# Swapping residues on a nanobody against VuuB

The nanobody covers a patch of strands and loops, with a short helical stretch, where exposed hydrophobic side chains lie among acidic ones. This surface belongs to the FAD-binding FR-type domain of the ferric vulnibactin reductase VuuB from Vibrio vulnificus. Every structure and binding effect here is inferred by computation, not measured.

Target sequence: VYPMLLDFVRKETISKNLLRVTLTGEDLIGFPEDQNGSHIKVFFPNQASGILQLPVREGDNVIWPEHKPVPRAYSVRQYRAAVNELDIDFVTHGEETPGGGWALKADIGSQIGLIGPAGPDPLI

Starting nanobody: QLQLVESGGGLVQAGGSLRLSCTASGSTRSAGWFRQGPGKEREFVAYISRSGSITYYADSVKGRFTISRDNAKNTLYLQMNSLKSEDTAVYYCAANPASSYGLRVWGKGTRVTVSS

This is the structural model for those sequences.
């Protein structure tokens, strides 16, 4: 099954327009370490309905759900395998954007989908 | 469609204990308990992963409440010890179906009243 379904744990304001969101979930177990900066795609809830449904792959086909998610590119901030936590930094510009807006409103109970990492992209 | 039914609520004196159950009509993934006190917004209580290996608790309940699950019975539990009047609320379970991503389902709730 693809992509991963992740649950919100907490968030921290890093700077005026930058939120660090920590995510967890059983699908995240085994996520590779040392992926800081690696590319991921995050699927946010459908903006009209607020419902998160994720696409699935069957062979060469992608089956899209009725409540289509909004995909956006992000980078891994850090994965901590010992506690199974993934950090993603969100740039925020108001509550209307699919990613930054989601992060501003996120609380326990919020969920996103995630595909990646797209392979190592060392920052050093 | 996944359905969730909570049970085990009731009236209990402060310092007492209750165990809530949430029976699902099918297999679930991540799940949790939430509560809504009088005049308050719904708040998070506890989270458990599909296997039970990952749990999280609200600070207000850490050390007093324990979430668990029995996947063979499609049932979630919330053991509530050392209850306080502040724990008075309607308690809701919520879970994602095993066969569906992102579509969270909520139960109708069970009332817990803690008298002082």
């Amino acid at each position: 099954v693809y992509p991963m379904l992740l649950d919100f744990v907490r968030k921290e304001t890093i700077s005026k327009n930058l939120l660090r969101v920590t995510l967890t979930g059983e699908d995240l177990i085994g996520f590779p370490e040392d992926q800081n900066g690696s590319h991921i795609k995050v699927f946010f809830p459908n903006q009209a309905s607020g419902i998160l449904q994720l696409p699935v792959r069957e062979g060469d086909n992608v089956i899209w759900p009725e409540h289509k998610p909004v995909p956006r590119a992000y980078s891994v901030r850090q994965y901590r395998a010992a506690v199974n936590e993934l950090d993603i930094d969100f740039v925020t510009h108001g509550e209307e954007t699919p990613g930054g807006g989601w992060a501003l409103k996120a609380d326990i109970g919020s969920q996103i989908g995630l595909i990646g990492p797209a392979g190592p992209d060392p920052l050093i | 469609q996944l359905q969730l039914v909570e049970s085990g609520g009731g009236l209990v004196q402060a310092g007492g204990s209750l165990r809530l159950s949430c029976t699902a009509s099918g297999s679930t993934r991540s799940a949790g308990w939430f509560r809504q006190g009088p005049g308050k917004e719904r708040e998070f209580v506890a989270y458990i992963s599909r296997s039970g290996s990952i749990t999280y608790y609200a600070d207000s309940v850490k050390g007093r409440f324990t979430i668990s699950r029995d996947n063979a019975k499609n049932t979630l539990y919330l053991q509530m010890n050392s209850l306080k009047s502040e724990d008075t609320a309607v308690y809701y379970c919520a879970a994602n179906p095993a066969s569906s991503y992102g579509l969270r389902v909520w139960g109708k709730g069970t009332r817990v009243t803690v008298s002082s």

Numbering runs sequentially along each chain, with no antibody scheme. In each round a script makes one or more swaps in the template, meaning the best design so far.

## 1. N96R

Binder N96, at the start of CDR3, hydrogen-bonds to target Q111. With arginine there, the design ranks far worse and the swap is dropped. The variant has no reliable predicted pose, but a long, charged side chain plausibly does not fit where a compact amide does.

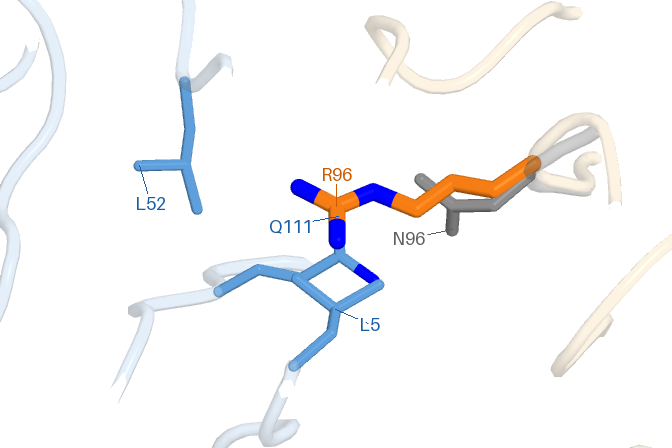
N96R laid onto the template's pose, with the old side chain gray, the new one orange, and target L5, L52 and Q111 blue. The close-ups each come from a single predicted structure, whose polar contacts are dashed; the text goes by what most predictions agree on, which may be fewer bonds.

## 2. G102M

This swap puts methionine in place of a CDR3 glycine that just grazes target Q111. The ranking is essentially unchanged, so the template stays. Methionine finds no lasting partner, and new packing elsewhere (binder S49 on target E26, binder Y101 on target Q53) brings no net benefit.

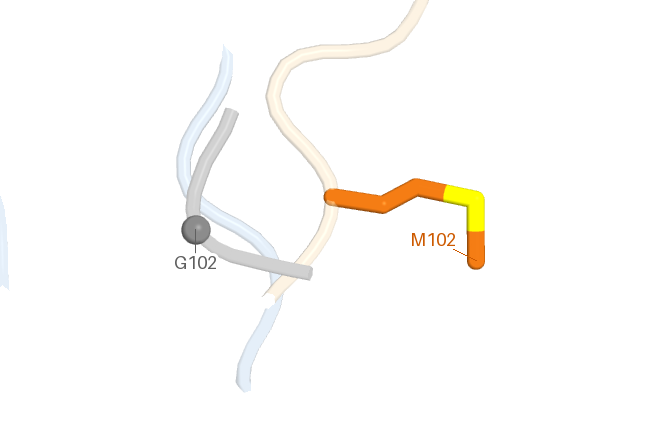
G102M, with the old binder laid onto the new pose and no target residue near enough to draw.

## 3. Y101I

In CDR3, Y101 rests against target L5 and L54. Isoleucine ranks about the same and is not kept. It only brushes target L52 and Q53, while binder R104 gains packing against target G109. Either that compensates, or the ring contributes little in this template.

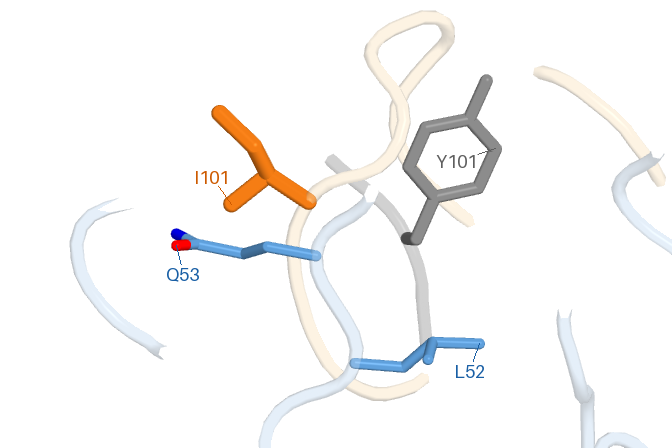
Y101I near target L52 and Q53, with the old binder laid onto the new pose.

## 4. S49R

Binder S49, in CDR2, hydrogen-bonds to target E26. The arginine variant ranks far worse, and serine stays. No dependable pose emerges. Arginine can pair with glutamate in principle, so the likely trouble is its bulk at a spot where a small hydroxyl already reaches the acid.

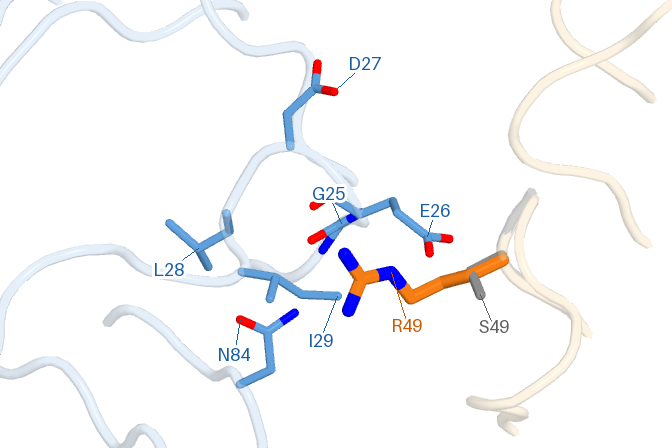
S49R laid onto the template's pose, among target residues including E26, D27 and N84.

## 5. Y47E and L103F

Binder Y47 hydrogen-bonds to target D7 and lies against D7 and T24, while binder L103 contacts target I51. Together the swaps rank far worse and are discarded. The complex cannot be modelled with confidence. Putting a carboxylate beside target D7 is the obvious suspect, though the effect of L103F cannot be separated out.

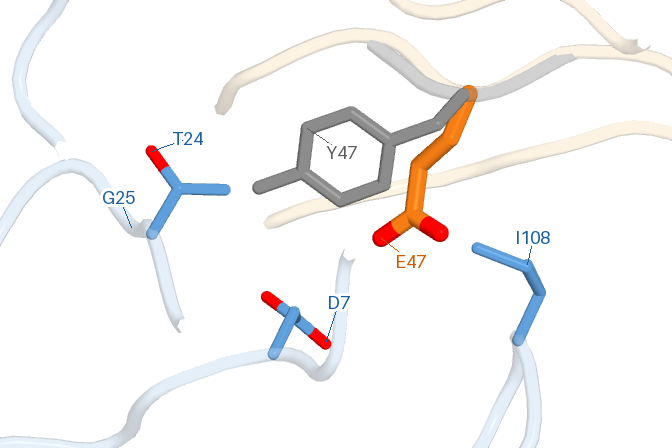
Y47E laid onto the template's pose, with target D7, T24, G25 and I108.

## 6. R104F

Near the end of CDR3, R104 forms a salt bridge with target D7 and a hydrogen bond to the backbone of target G109. Phenylalanine ranks better and joins the template.

The ring settles against target I108 and G109. Binder S49 also gains packing on target E26, and binder G102 gains a backbone hydrogen bond with target Q111. Covering nonpolar surface may be worth more here than a salt bridge, whose partners must shed water to pair.

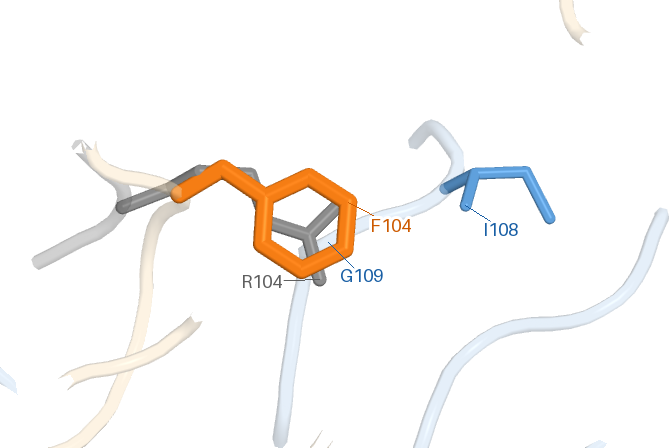
R104F beside target I108 and G109, with the old binder laid onto the new pose.

## 7. L103P and F104R

Binder L103 now only skims target G109, and F104 covers target I108 and G109. Introducing proline and restoring arginine leaves the ranking about level, so the template keeps L103 and F104.

The pose shifts: P103 meets target Q53, and R104 hydrogen-bonds to target Q111 and the G109 backbone. Among other changes, binder R29 regains its starting salt bridge with target D27, while binder S53 loses its hydrogen bond to target E26. This looks like an alternative arrangement in which gains and losses cancel.

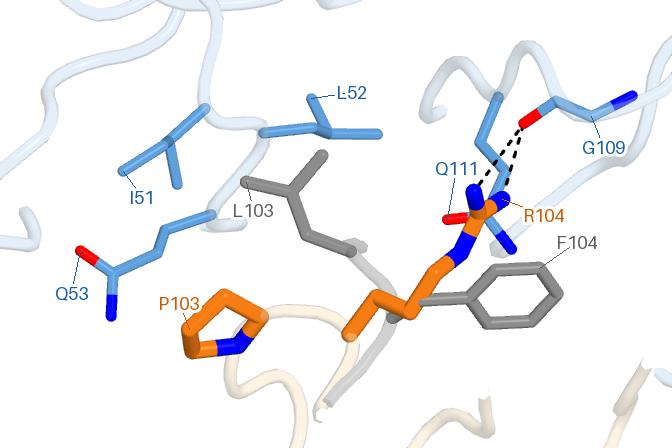
L103P and F104R near target Q53, G109 and Q111, with the old binder laid onto the new pose.

## 8. R29G

In the template, R29 of CDR1 makes only glancing contact with target L5. Cutting it back to glycine ranks far better, and the swap carries forward. Glycine has no steady target contact, so the contacts do not explain the gain. Perhaps a large, charged side chain with no partner is costly to accommodate.

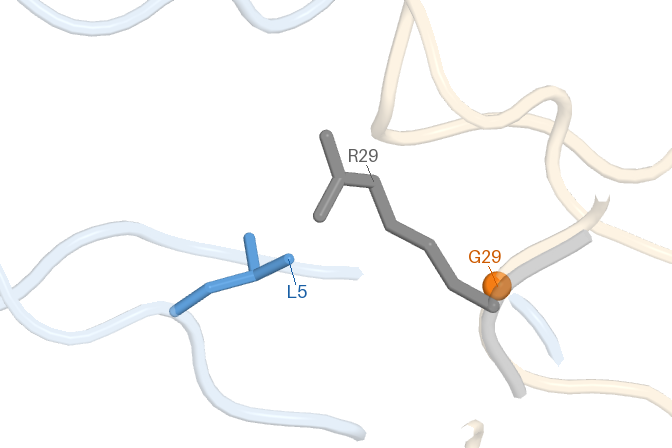
R29G next to target L5.

## 9. S30R and G102Q

Binder S30 hydrogen-bonds to target D7, and binder G102 has its backbone hydrogen bond with target Q111. This pair ranks far worse and is set aside. There is no trustworthy pose to inspect. Both swaps enlarge small residues that sit close to the target, so either could cause crowding.

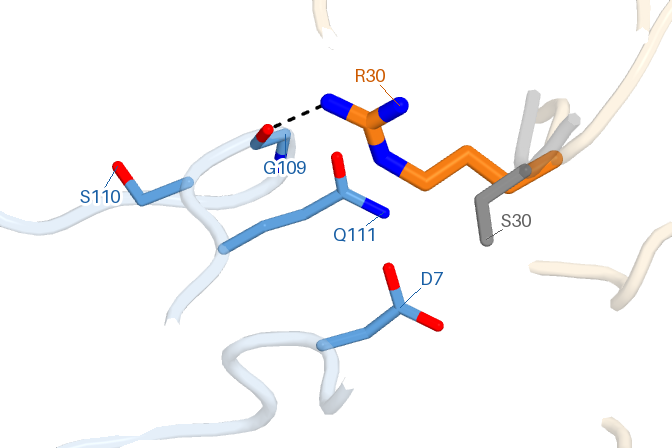
S30R with target D7, G109, S110 and Q111.

## 10. Y101R

Binder Y101 now leans on target L5 and L52 and shares a backbone-to-backbone hydrogen bond with the latter. Arginine ranks worse, leaving tyrosine in place.

The backbone bond and the L5 contact survive, but packing against L52 is lost. Since isoleucine is tolerated in round 3, on an earlier template, these leucines may favor hydrophobic character more than tyrosine specifically.

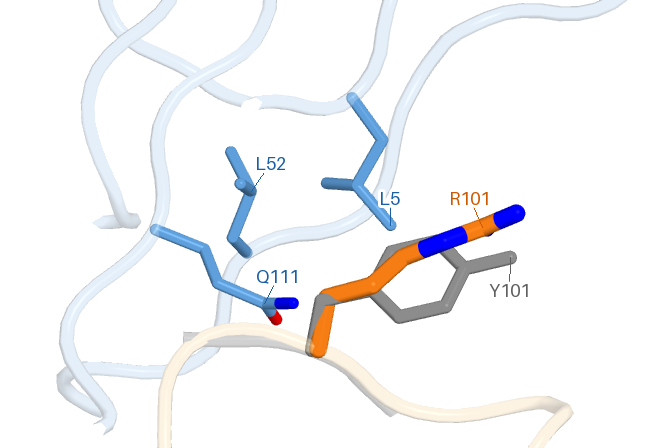
Y101R with target L5, L52 and Q111.

## 11. G29H and L103S

Binder G29 has no stable partner, and binder L103 now sits against target G50. The double swap ranks better and becomes the template.

H29 lies against target L5 and hydrogen-bonds to target Q111, whereas S103 only grazes target G109. Binder G102 also gains a backbone-to-backbone bond with Q111. Histidine seems to fit where arginine finds little to hold, but neither swap is tested alone, so the credit belongs to the pair.

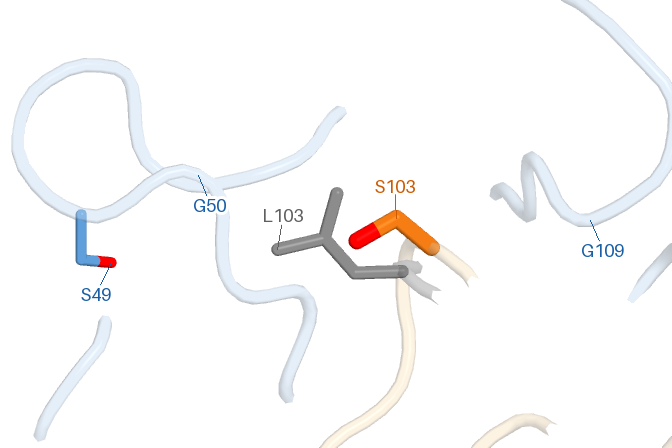
L103S with target S49, G50 and G109.

## 12. S103Q

Glutamine replaces the new serine, which hardly reaches target G109. The design ranks about the same, and serine is retained. Q103 makes only faint contact with target S49, G50 and G109, suggesting that this side chain carries little of the interface.

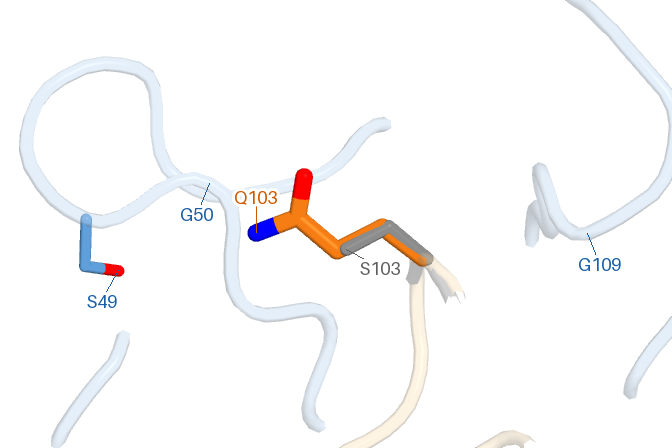
S103Q with target S49, G50 and G109.

## 13. G52E

G52 in CDR2 is in marginal contact with target E26. Glutamate makes no real difference to the ranking and is not adopted. Its contact is just as marginal, and the template's salt bridge between binder R50 and target E26 disappears. That bridge may therefore be dispensable.

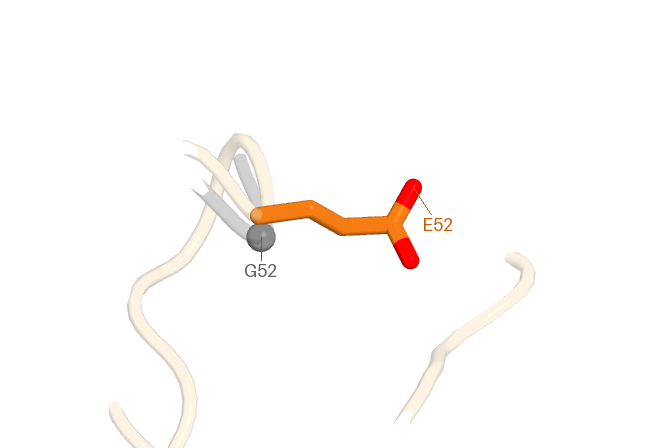
G52E, with no target residue near enough to draw.

## 14. S30Y and Y101F

Binder S30 hydrogen-bonds to target D7, while binder Y101 contacts target L5 and L52 and bonds to the L52 backbone. The result ranks far worse, and neither swap is kept.

No convincing pose is predicted. Y101F removes only a hydroxyl, so S30Y is the likelier cause. That would agree with round 9, although position 30 is never changed alone.

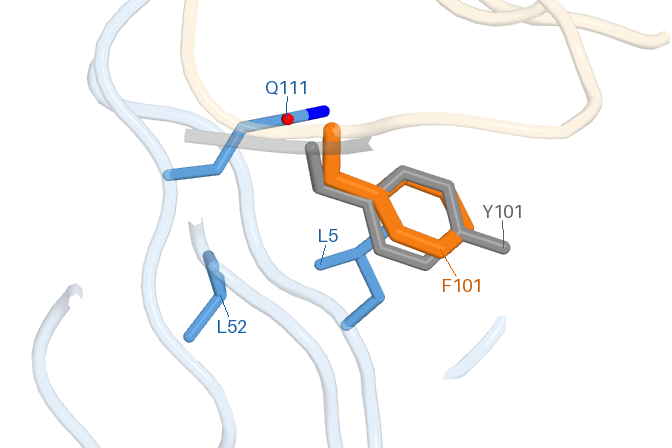
Y101F with target L5, L52 and Q111.

## 15. R50L and I54A

In CDR2, R50 forms a salt bridge with target E26, and I54 nestles against target G25 and E26. With both swapped, the design ranks worse and the template stands.

Leucine scarcely reaches E26, and alanine holds no steady contact. Because the bridge is lost without penalty in round 13, the missing isoleucine packing may matter more, but this round does not isolate it.

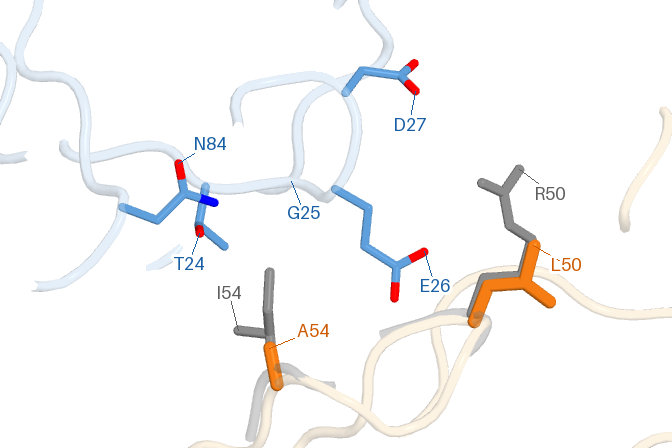
R50L and I54A with target T24, G25, E26, D27 and N84.

## 16. G102T

Binder G102 hydrogen-bonds through its backbone to target Q111, including to that residue's main chain. Threonine ranks worse, so glycine remains.

T102 contacts target I51 instead of bonding to Q111, and binder R50 loses its bridge to target E26. Methionine is tolerated in round 2, before these backbone bonds exist, so glycine probably becomes valuable once the loop lies close against Q111.

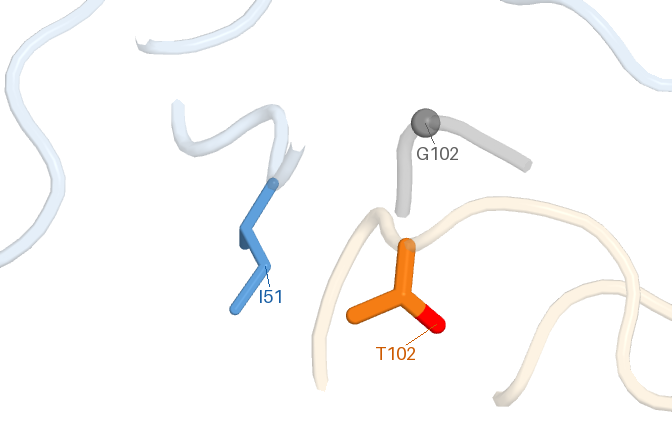
G102T beside target I51, with the old binder laid onto the new pose.

## The final design and what this target wants

The best design is the template from round 11, carrying R29H, L103S and R104F relative to the start. It ranks far better than the starting nanobody, and its interface is predicted with confidence.

Final sequence: QLQLVESGGGLVQAGGSLRLSCTASGSTHSAGWFRQGPGKEREFVAYISRSGSITYYADSVKGRFTISRDNAKNTLYLQMNSLKSEDTAVYYCAANPASSYGSFVWGKGTRVTVSS

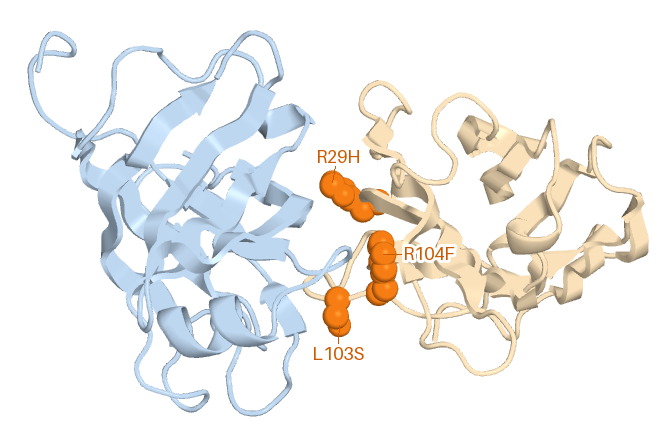
The final complex, with the target pale blue, the binder pale orange, and side chains that differ from the start as orange spheres.

Around the target's acids, the predictions favor neutral hydrogen-bond donors. Binder S30 and Y47 engage target D7, binder S49, S51 and S53 surround target E26, and binder Y56 reaches target E85. The salt bridge from binder R50 appears less important.

On the nonpolar surface, they favor aromatic or hydrophobic side chains. Binder F104 joins F34, F44 and Y47 around target I108, binder Y101 covers target L5 and L52, and binder I54 rests on target G25 and E26. Target Q111 is held by binder H29, the compact amide of N96 and the backbone of G102. Binder position 29 also does well as glycine, and positions 52 and 103 look tolerant.

The predictions argue against arginine at binder positions 29, 49, 96 and 101, and against threonine at 102 once its backbone is engaged. Bulk at 30, an acid at 47 and trimming I54 also look unfavorable, though that evidence comes only from paired swaps. Despite this surface's acidic residues, the predictions favor close fit and well-placed hydrogen bonds over added positive charge.